Researcher: How does a nanobody grip a site of helices and strands, where acidic and basic side chains lie among hydrophobic ones? Every polar group it covers gives up water and needs a replacement partner. The target is (4S)-4-hydroxy-5-phosphonooxypentane-2,3-dione isomerase from Pseudomonadota.

Target sequence: MFAVVVTFEIEQERMEEFLPAMQANARQSLAQEPGCHQFDVCTDPSRPAEVFLYELYSDAAAFAEHLDSAHFKTFDRVVAPMIRAKTVSTYSKVVQ

Starting nanobody: EVQLVESGGGVVQPGGSLRLSCAASGFSLNSLLLYWYRQAAGIERELIASISRSGSTDYVDSVKGRFTISRDNSENTMYLQMNSLRAEDTGLYYCATFRPLGGRQILVWGQGTLVTVSS

Predicted starting complex, target first:
Amino acid sequence: MFAVVVTFEIEQERMEEFLPAMQANARQSLAQEPGCHQFDVCTDPSRPAEVFLYELYSDAAAFAEHLDSAHFKTFDRVVAPMIRAKTVSTYSKVVQ
Amino acid sequence: EVQLVESGGGVVQPGGSLRLSCAASGFSLNSLLLYWYRQAAGIERELIASISRSGSTDYVDSVKGRFTISRDNSENTMYLQMNSLRAEDTGLYYCATFRPLGGRQILVWGQGTLVTVSS
Repeated sequence: MFAVVVTFEIEQERMEEFLPAMQANARQSLAQEPGCHQFDVCTDPSRPAEVFLYELYSDAAAFAEHLDSAHFKTFDRVVAPMIRAKTVSTYSKVVQ
Repeated sequence: EVQLVESGGGVVQPGGSLRLSCAASGFSLNSLLLYWYRQAAGIERELIASISRSGSTDYVDSVKGRFTISRDNSENTMYLQMNSLRAEDTGLYYCATFRPLGGRQILVWGQGTLVTVSS
């Protein structure tokens, strides 16, 4: 398993647009990518501009396929201007 | 001083051409995914083109075949060649990227360059 951890800081006024787009990307990834096994979209009311992702893929190549997918590219084009900042970390060892 | 600066906008007749430039200072464009957006009066900015670090490009349908995004890492600049311009192409054109800063990726916008297509 290959884990991808993302934290977004979203423009506050754009959160209502961002979340539906992110949720659709997560659903399409799980439905259309055999190598995508988990895609959690997390929020907390105490941090209203933050979105946290936990993603699991078969391996790094499966994550590369996700980044090349049409649904990811469409998502990225729509949401990029809504993101103030992001942090991306990857983990090649996952114990469940 | 981190900046993206667009240039090359102007007034052009329908069917004409313009070449936009986006120069970065204070950071390198190398290895970054780069974007061109445009904004017509009264609407939100729309992404029109992107180019990856490897040179792979992507365009919205309304500009495919007419616009070409490119990058020159040695000049720390990206370009948008706009051909067969139409009145609908009128607007402010922005470049953008996520620049690295520490462990984060921060969105940076240029100031915009105006393109007016009129007969």

Modeller: Every structure and binding outcome here is computed, not measured. Numbering runs sequentially along each chain, without an antibody scheme. Each trial edits the binder and is compared with the working design, the best so far.

Researcher: In CDR1, binder Y35 hydrogen-bonds to target D76 and rests against A80. Y35F: keep or toss?

Modeller: Toss; predicted binding is far worse. The variant has no reliable placement on the target. Phenylalanine retains the ring but lacks the hydroxyl, which suggests that the bond to D76 matters.

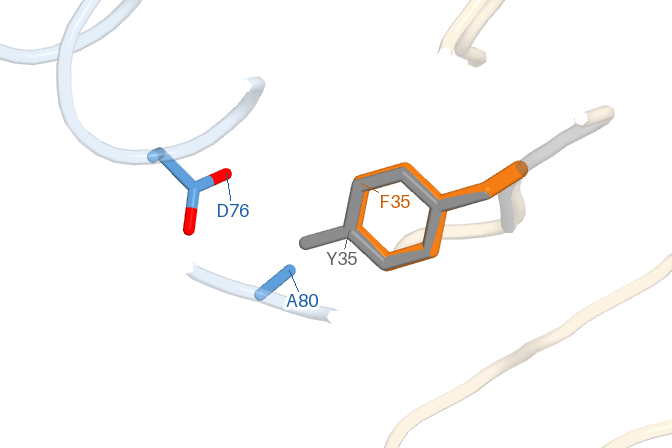
Y35F overlaid on the earlier pose, with the old side chain gray, the new one orange, and target D76 and A80 blue. Throughout, dashed lines are the polar contacts of just the one model drawn; the text counts only contacts that most of the models share.

Researcher: Binder D58, in CDR2, forms a salt bridge with target R77. Does D58N give the target a stronger partner?

Modeller: No, a weaker one in the prediction, with an uncertain pose. Asparagine is similar in size but neutral, so the negative charge is probably what suits R77.

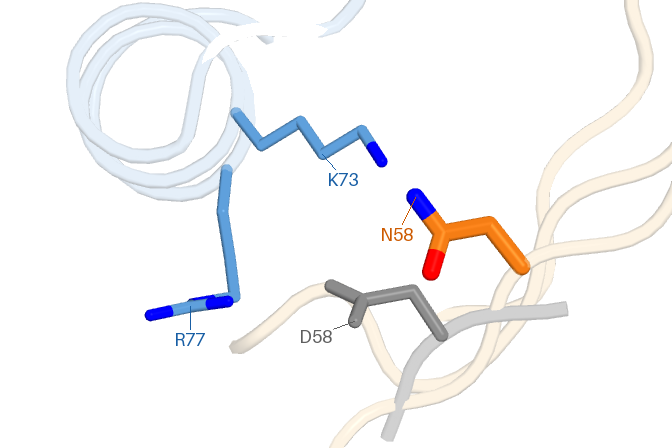
D58N beside target K73 and R77.

Researcher: In CDR3, binder L107 pairs backbone to backbone with target R84. Does L107E leave the target bound more firmly?

Modeller: No, far less firmly, as modelled, and no dependable pose emerges. Glutamate may bring negative charge too close to the target's backbone carbonyls.

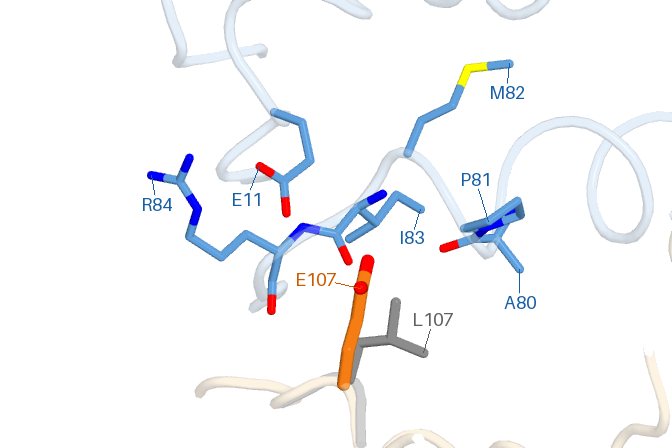
L107E overlaid on the earlier pose, near target A80, P81, I83 and R84.

Researcher: Also in CDR3, binder F98 lies against target A80, I83 and K86, and binder I106 against target A85. Does F98V/I106L lose affinity?

Modeller: Yes, much of its predicted affinity, and its placement is unclear. Valine may leave a gap where the ring sits, but the leucine could also contribute.

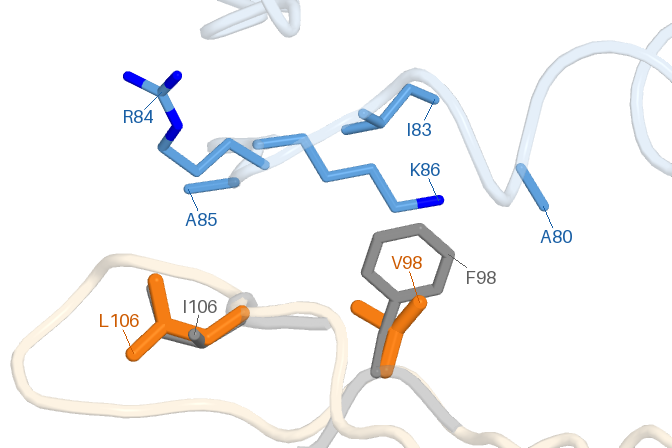
F98V/I106L overlaid on the earlier pose, with target A80, I83, A85 and K86.

Researcher: Back at binder L107 and its backbone bond to target R84, how does L107N rank against the working design?

Modeller: Above it in predicted binding, so the edit is carried forward. N107 keeps that bond, settles against R84, and hydrogen-bonds to the backbone of target A80 and I83. A short, neutral amide seems to satisfy backbone groups that leucine cannot.

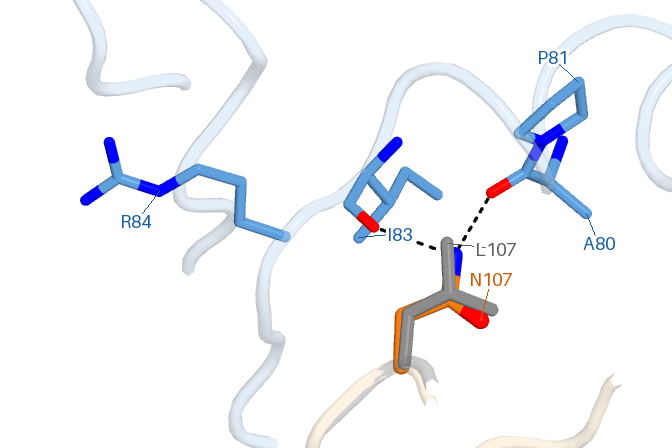
L107N among target A80, P81, I83 and R84.

Researcher: Binder L33, in CDR1, only grazes target D76. L33F: keep or toss?

Modeller: Either; computed binding is about the same, so leucine stays. The ring finds no consistent target contact, which may be why its extra surface adds nothing here.

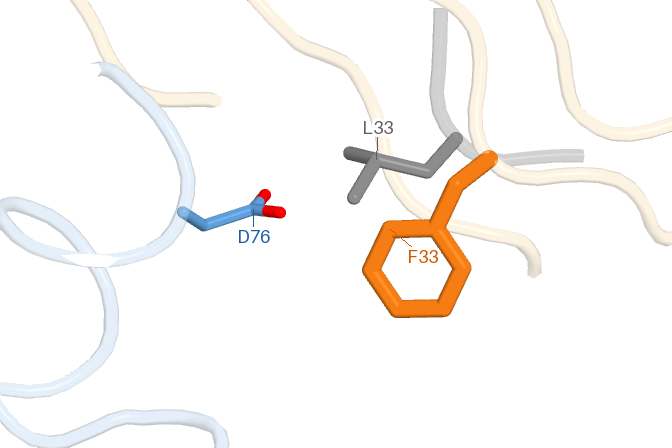
L33F near target D76.

Researcher: Binder N107 bonds to the backbone of target A80, I83 and R84. Does N107I make a stronger partner?

Modeller: No, it is predicted to be weaker. The pose is too uncertain to read contacts from, but isoleucine's side chain cannot form hydrogen bonds, a likely reason for the loss.

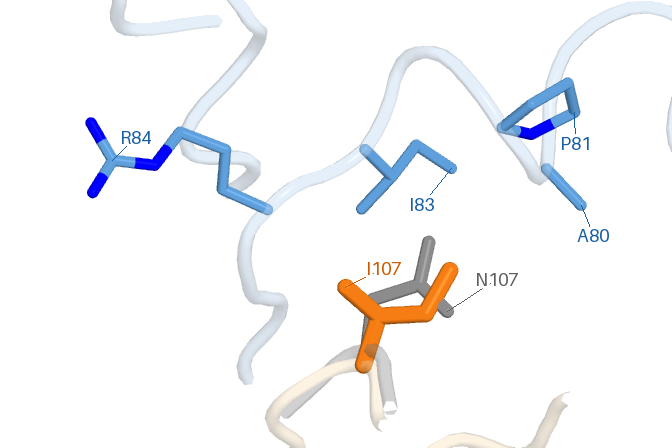
N107I beside target A80, P81, I83 and R84.

Researcher: Binder R104, in CDR3, makes a salt bridge with target E9. Is the target held more firmly with R104N?

Modeller: No, far less firmly by prediction, without a trustworthy pose. Asparagine has neither arginine's reach nor its charge, so the pairing with E9 is presumably lost.

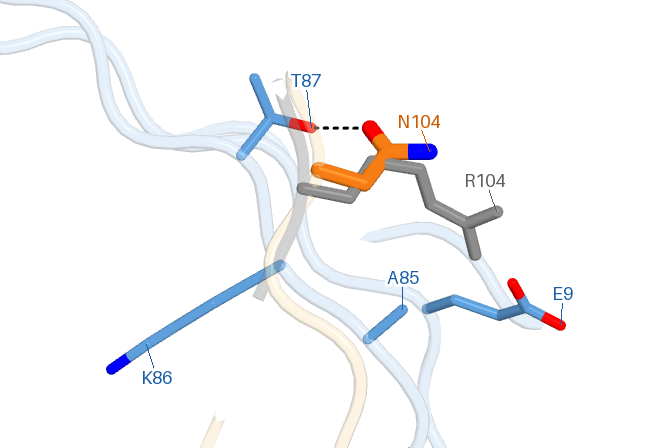
R104N with target E9, A85, K86 and T87.

Researcher: In the working design, binder F98 leans on target I83 and K86. Does F98E lose affinity?

Modeller: Yes, predicted affinity falls sharply, and the complex cannot be placed with confidence. Glutamate might seem a match for lysine, but this patch probably wants a large nonpolar group against I83 and the hydrocarbon stem of K86. That also fits the variant containing F98V.

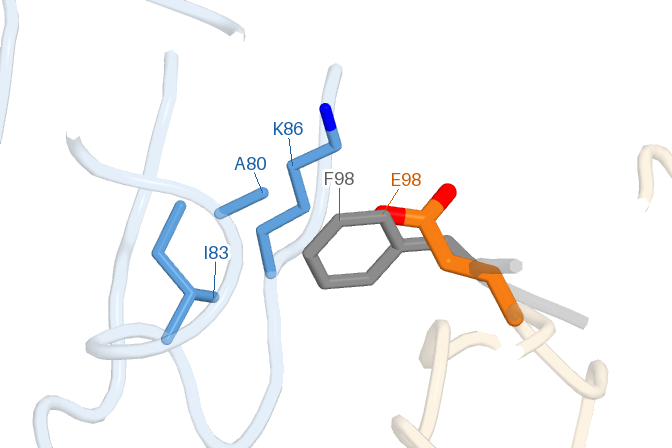
F98E near target A80, I83 and K86.

Researcher: Binder R99 and L101, both in CDR3, have no lasting contact with the target. Where does R99A/L101S rank?

Modeller: Above the working design in modelled binding, and both edits are carried forward. Neither new residue holds a target contact, so the contacts don't explain the gain. An effect on loop shape is possible, and neither edit can be credited alone.

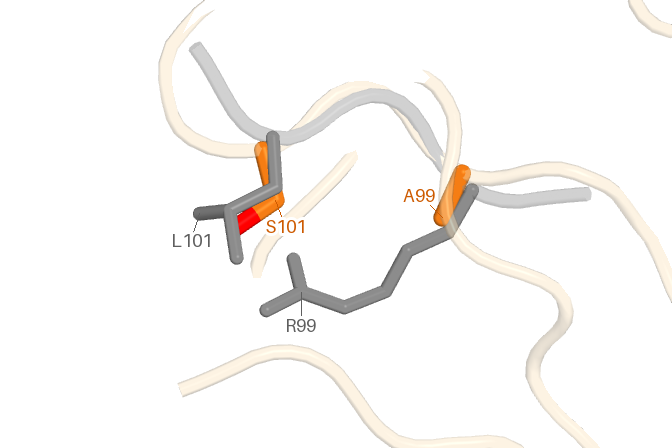
R99A/L101S, with no target residue close enough to draw.

Researcher: On this background, binder L33 still just brushes target D76. L33F: keep or toss?

Modeller: Keep; predicted binding improves, and F33 joins the working design. The ring now nestles against target L67 and F72, while binder S52 and S54 in CDR2 gain hydrogen bonds to target D68. The same edit is neutral without R99A/L101S, so that pair may let the binder settle where the ring reaches this hydrophobic patch.

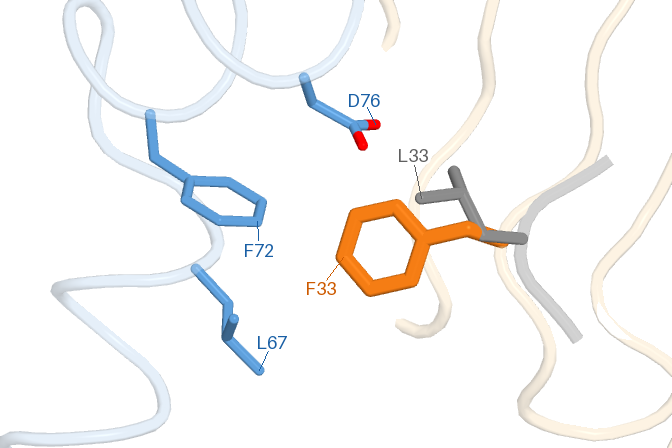
L33F with target L67, F72 and D76.

Researcher: Binder Y59, in CDR2, makes only glancing contact with target R77. Does Y59A give a stronger partner?

Modeller: No, a roughly equivalent one, as computed, so tyrosine stays. Alanine makes no persistent target contact, and the ring apparently contributes little to this interface.

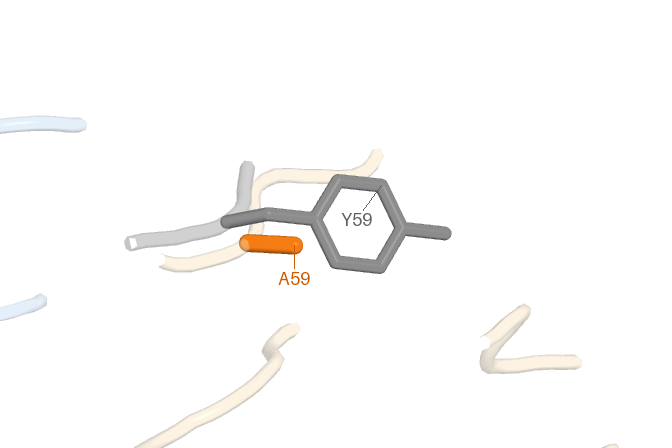
Y59A, with no target residue near enough to show.

Researcher: Binder N107 lies against target R84 and bonds to the backbone of A80, I83 and R84. Does restoring leucine with N107L hold the target more firmly?

Modeller: No, less firmly in the prediction. Leucine only skims target A80, P81, I83 and R84. Binder I106 gains contact with target A85, but that seems too little to replace the hydrogen bonds.

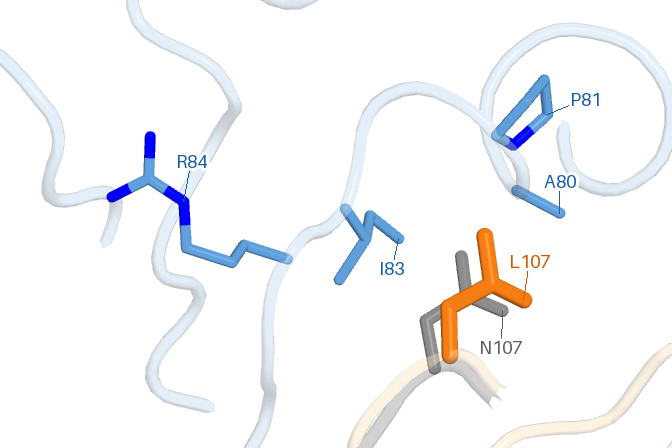
N107L near target A80, P81, I83 and R84.

Researcher: With binder N107 making those same bonds, does N107I lose affinity on the present working design?

Modeller: Yes, the computed loss is large. Isoleucine retains both the backbone bond and the packing with target R84, but lacks the bonds to A80 and I83. That points to the amide as the valuable part.

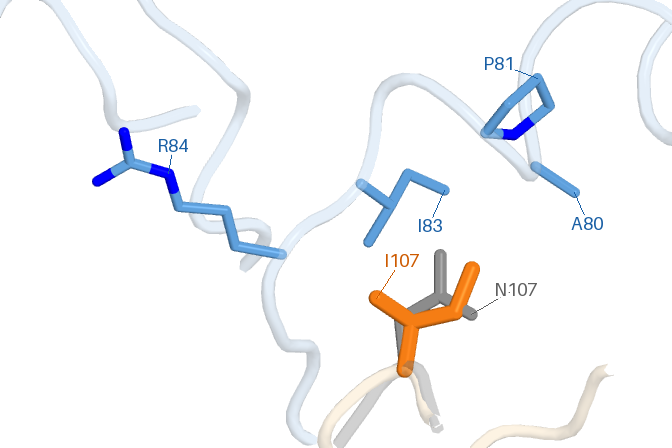
N107I among target A80, P81, I83 and R84.

Researcher: Binder R53, in CDR2, rests on target L67. How does R53S rank?

Modeller: About level with the working design in predicted binding, so arginine stays. Serine has no stable target contact, and binder S52 loses its bond to target D68. Those contacts appear dispensable.

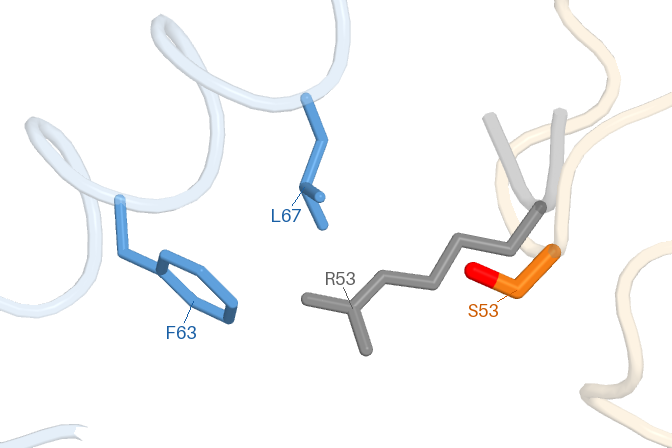
R53S beside target F63 and L67.

Researcher: Take binder N107 again, with its bonds to the backbone of target A80, I83 and R84. N107V: keep or toss?

Modeller: Toss; modelled binding is far worse. Valine keeps the backbone bond and packing with R84 but loses the other hydrogen bonds, and binder F98 slips off target A80. The missing amide is the likely cause, and branching near the backbone may explain why valine and isoleucine fare worse than leucine on this background.

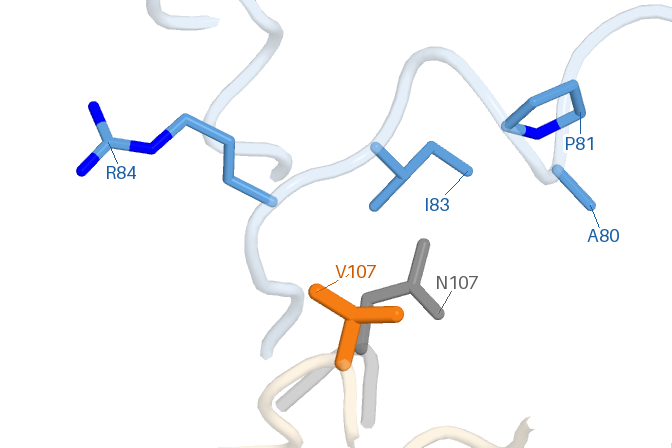
N107V with target A80, P81, I83 and R84.

Researcher: Binder F33 sits against target L67 and F72, and binder R104 pairs with target E9. Does F33K/R104A make a stronger partner?

Modeller: No, a weaker one is predicted. K33 forms a salt bridge with target D76 in place of the ring's packing, while A104 loses E9 and merely grazes target K86 and T87. Binder S52 and S54 also lose their bonds to target D68. The new bridge apparently cannot cover these losses, though the cost cannot be divided between the edits.

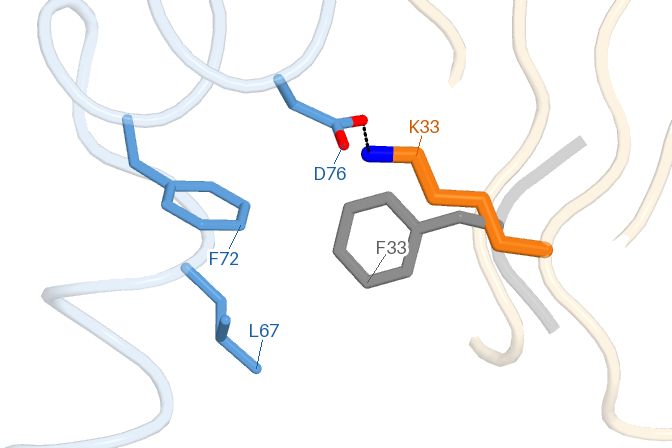
F33K near target L67, F72 and D76.

Researcher: Which design is best overall?

Modeller: The one carrying L33F/R99A/L101S/N107 in place of the starting residues, the asparagine coming from L107N. Its predicted binding is far better than the start's, and its interface is modelled with confidence.

Final sequence: EVQLVESGGGVVQPGGSLRLSCAASGFSLNSLFLYWYRQAAGIERELIASISRSGSTDYVDSVKGRFTISRDNSENTMYLQMNSLRAEDTGLYYCATFAPSGGRQINVWGQGTLVTVSS

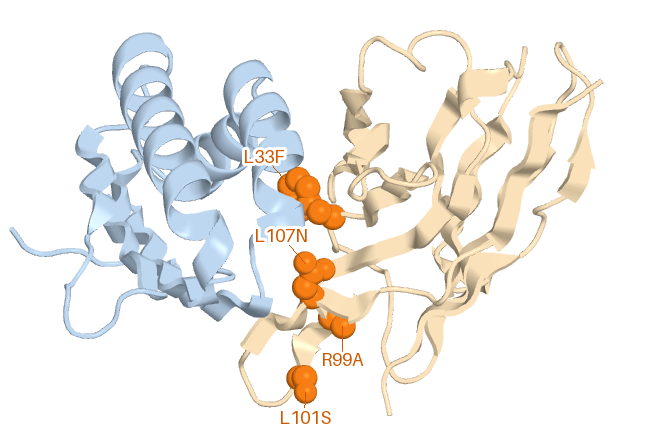
The final complex, with the target pale blue, the binder pale orange, and side chains that differ from the start as orange spheres.

Researcher: What does this target want from a binder?

Modeller: The predictions favor a CDR3 that runs along the target's strand, with binder Q105 and N107 pairing backbones with target K86 and R84. At 107 they favor asparagine, whose amide reaches the backbone of target A80 and I83.

They also favor aromatic rings: binder F98 against target A80, I83 and K86, binder Y35 with its hydroxyl on target D76, and binder F33 against target L67 and F72. The F33 gain appears only with the small residues A99 and S101 in the binder's CDR3. Complementary charges complete the interface, with binder D58 facing target R77 and binder R104 facing target E9.

Binder positions 53 and 59 tolerate the smaller residues tried. The predictions disfavor removing the hydroxyl at 35, neutralizing 58 or 104, giving up the ring at 98, and putting glutamate or an aliphatic side chain at 107.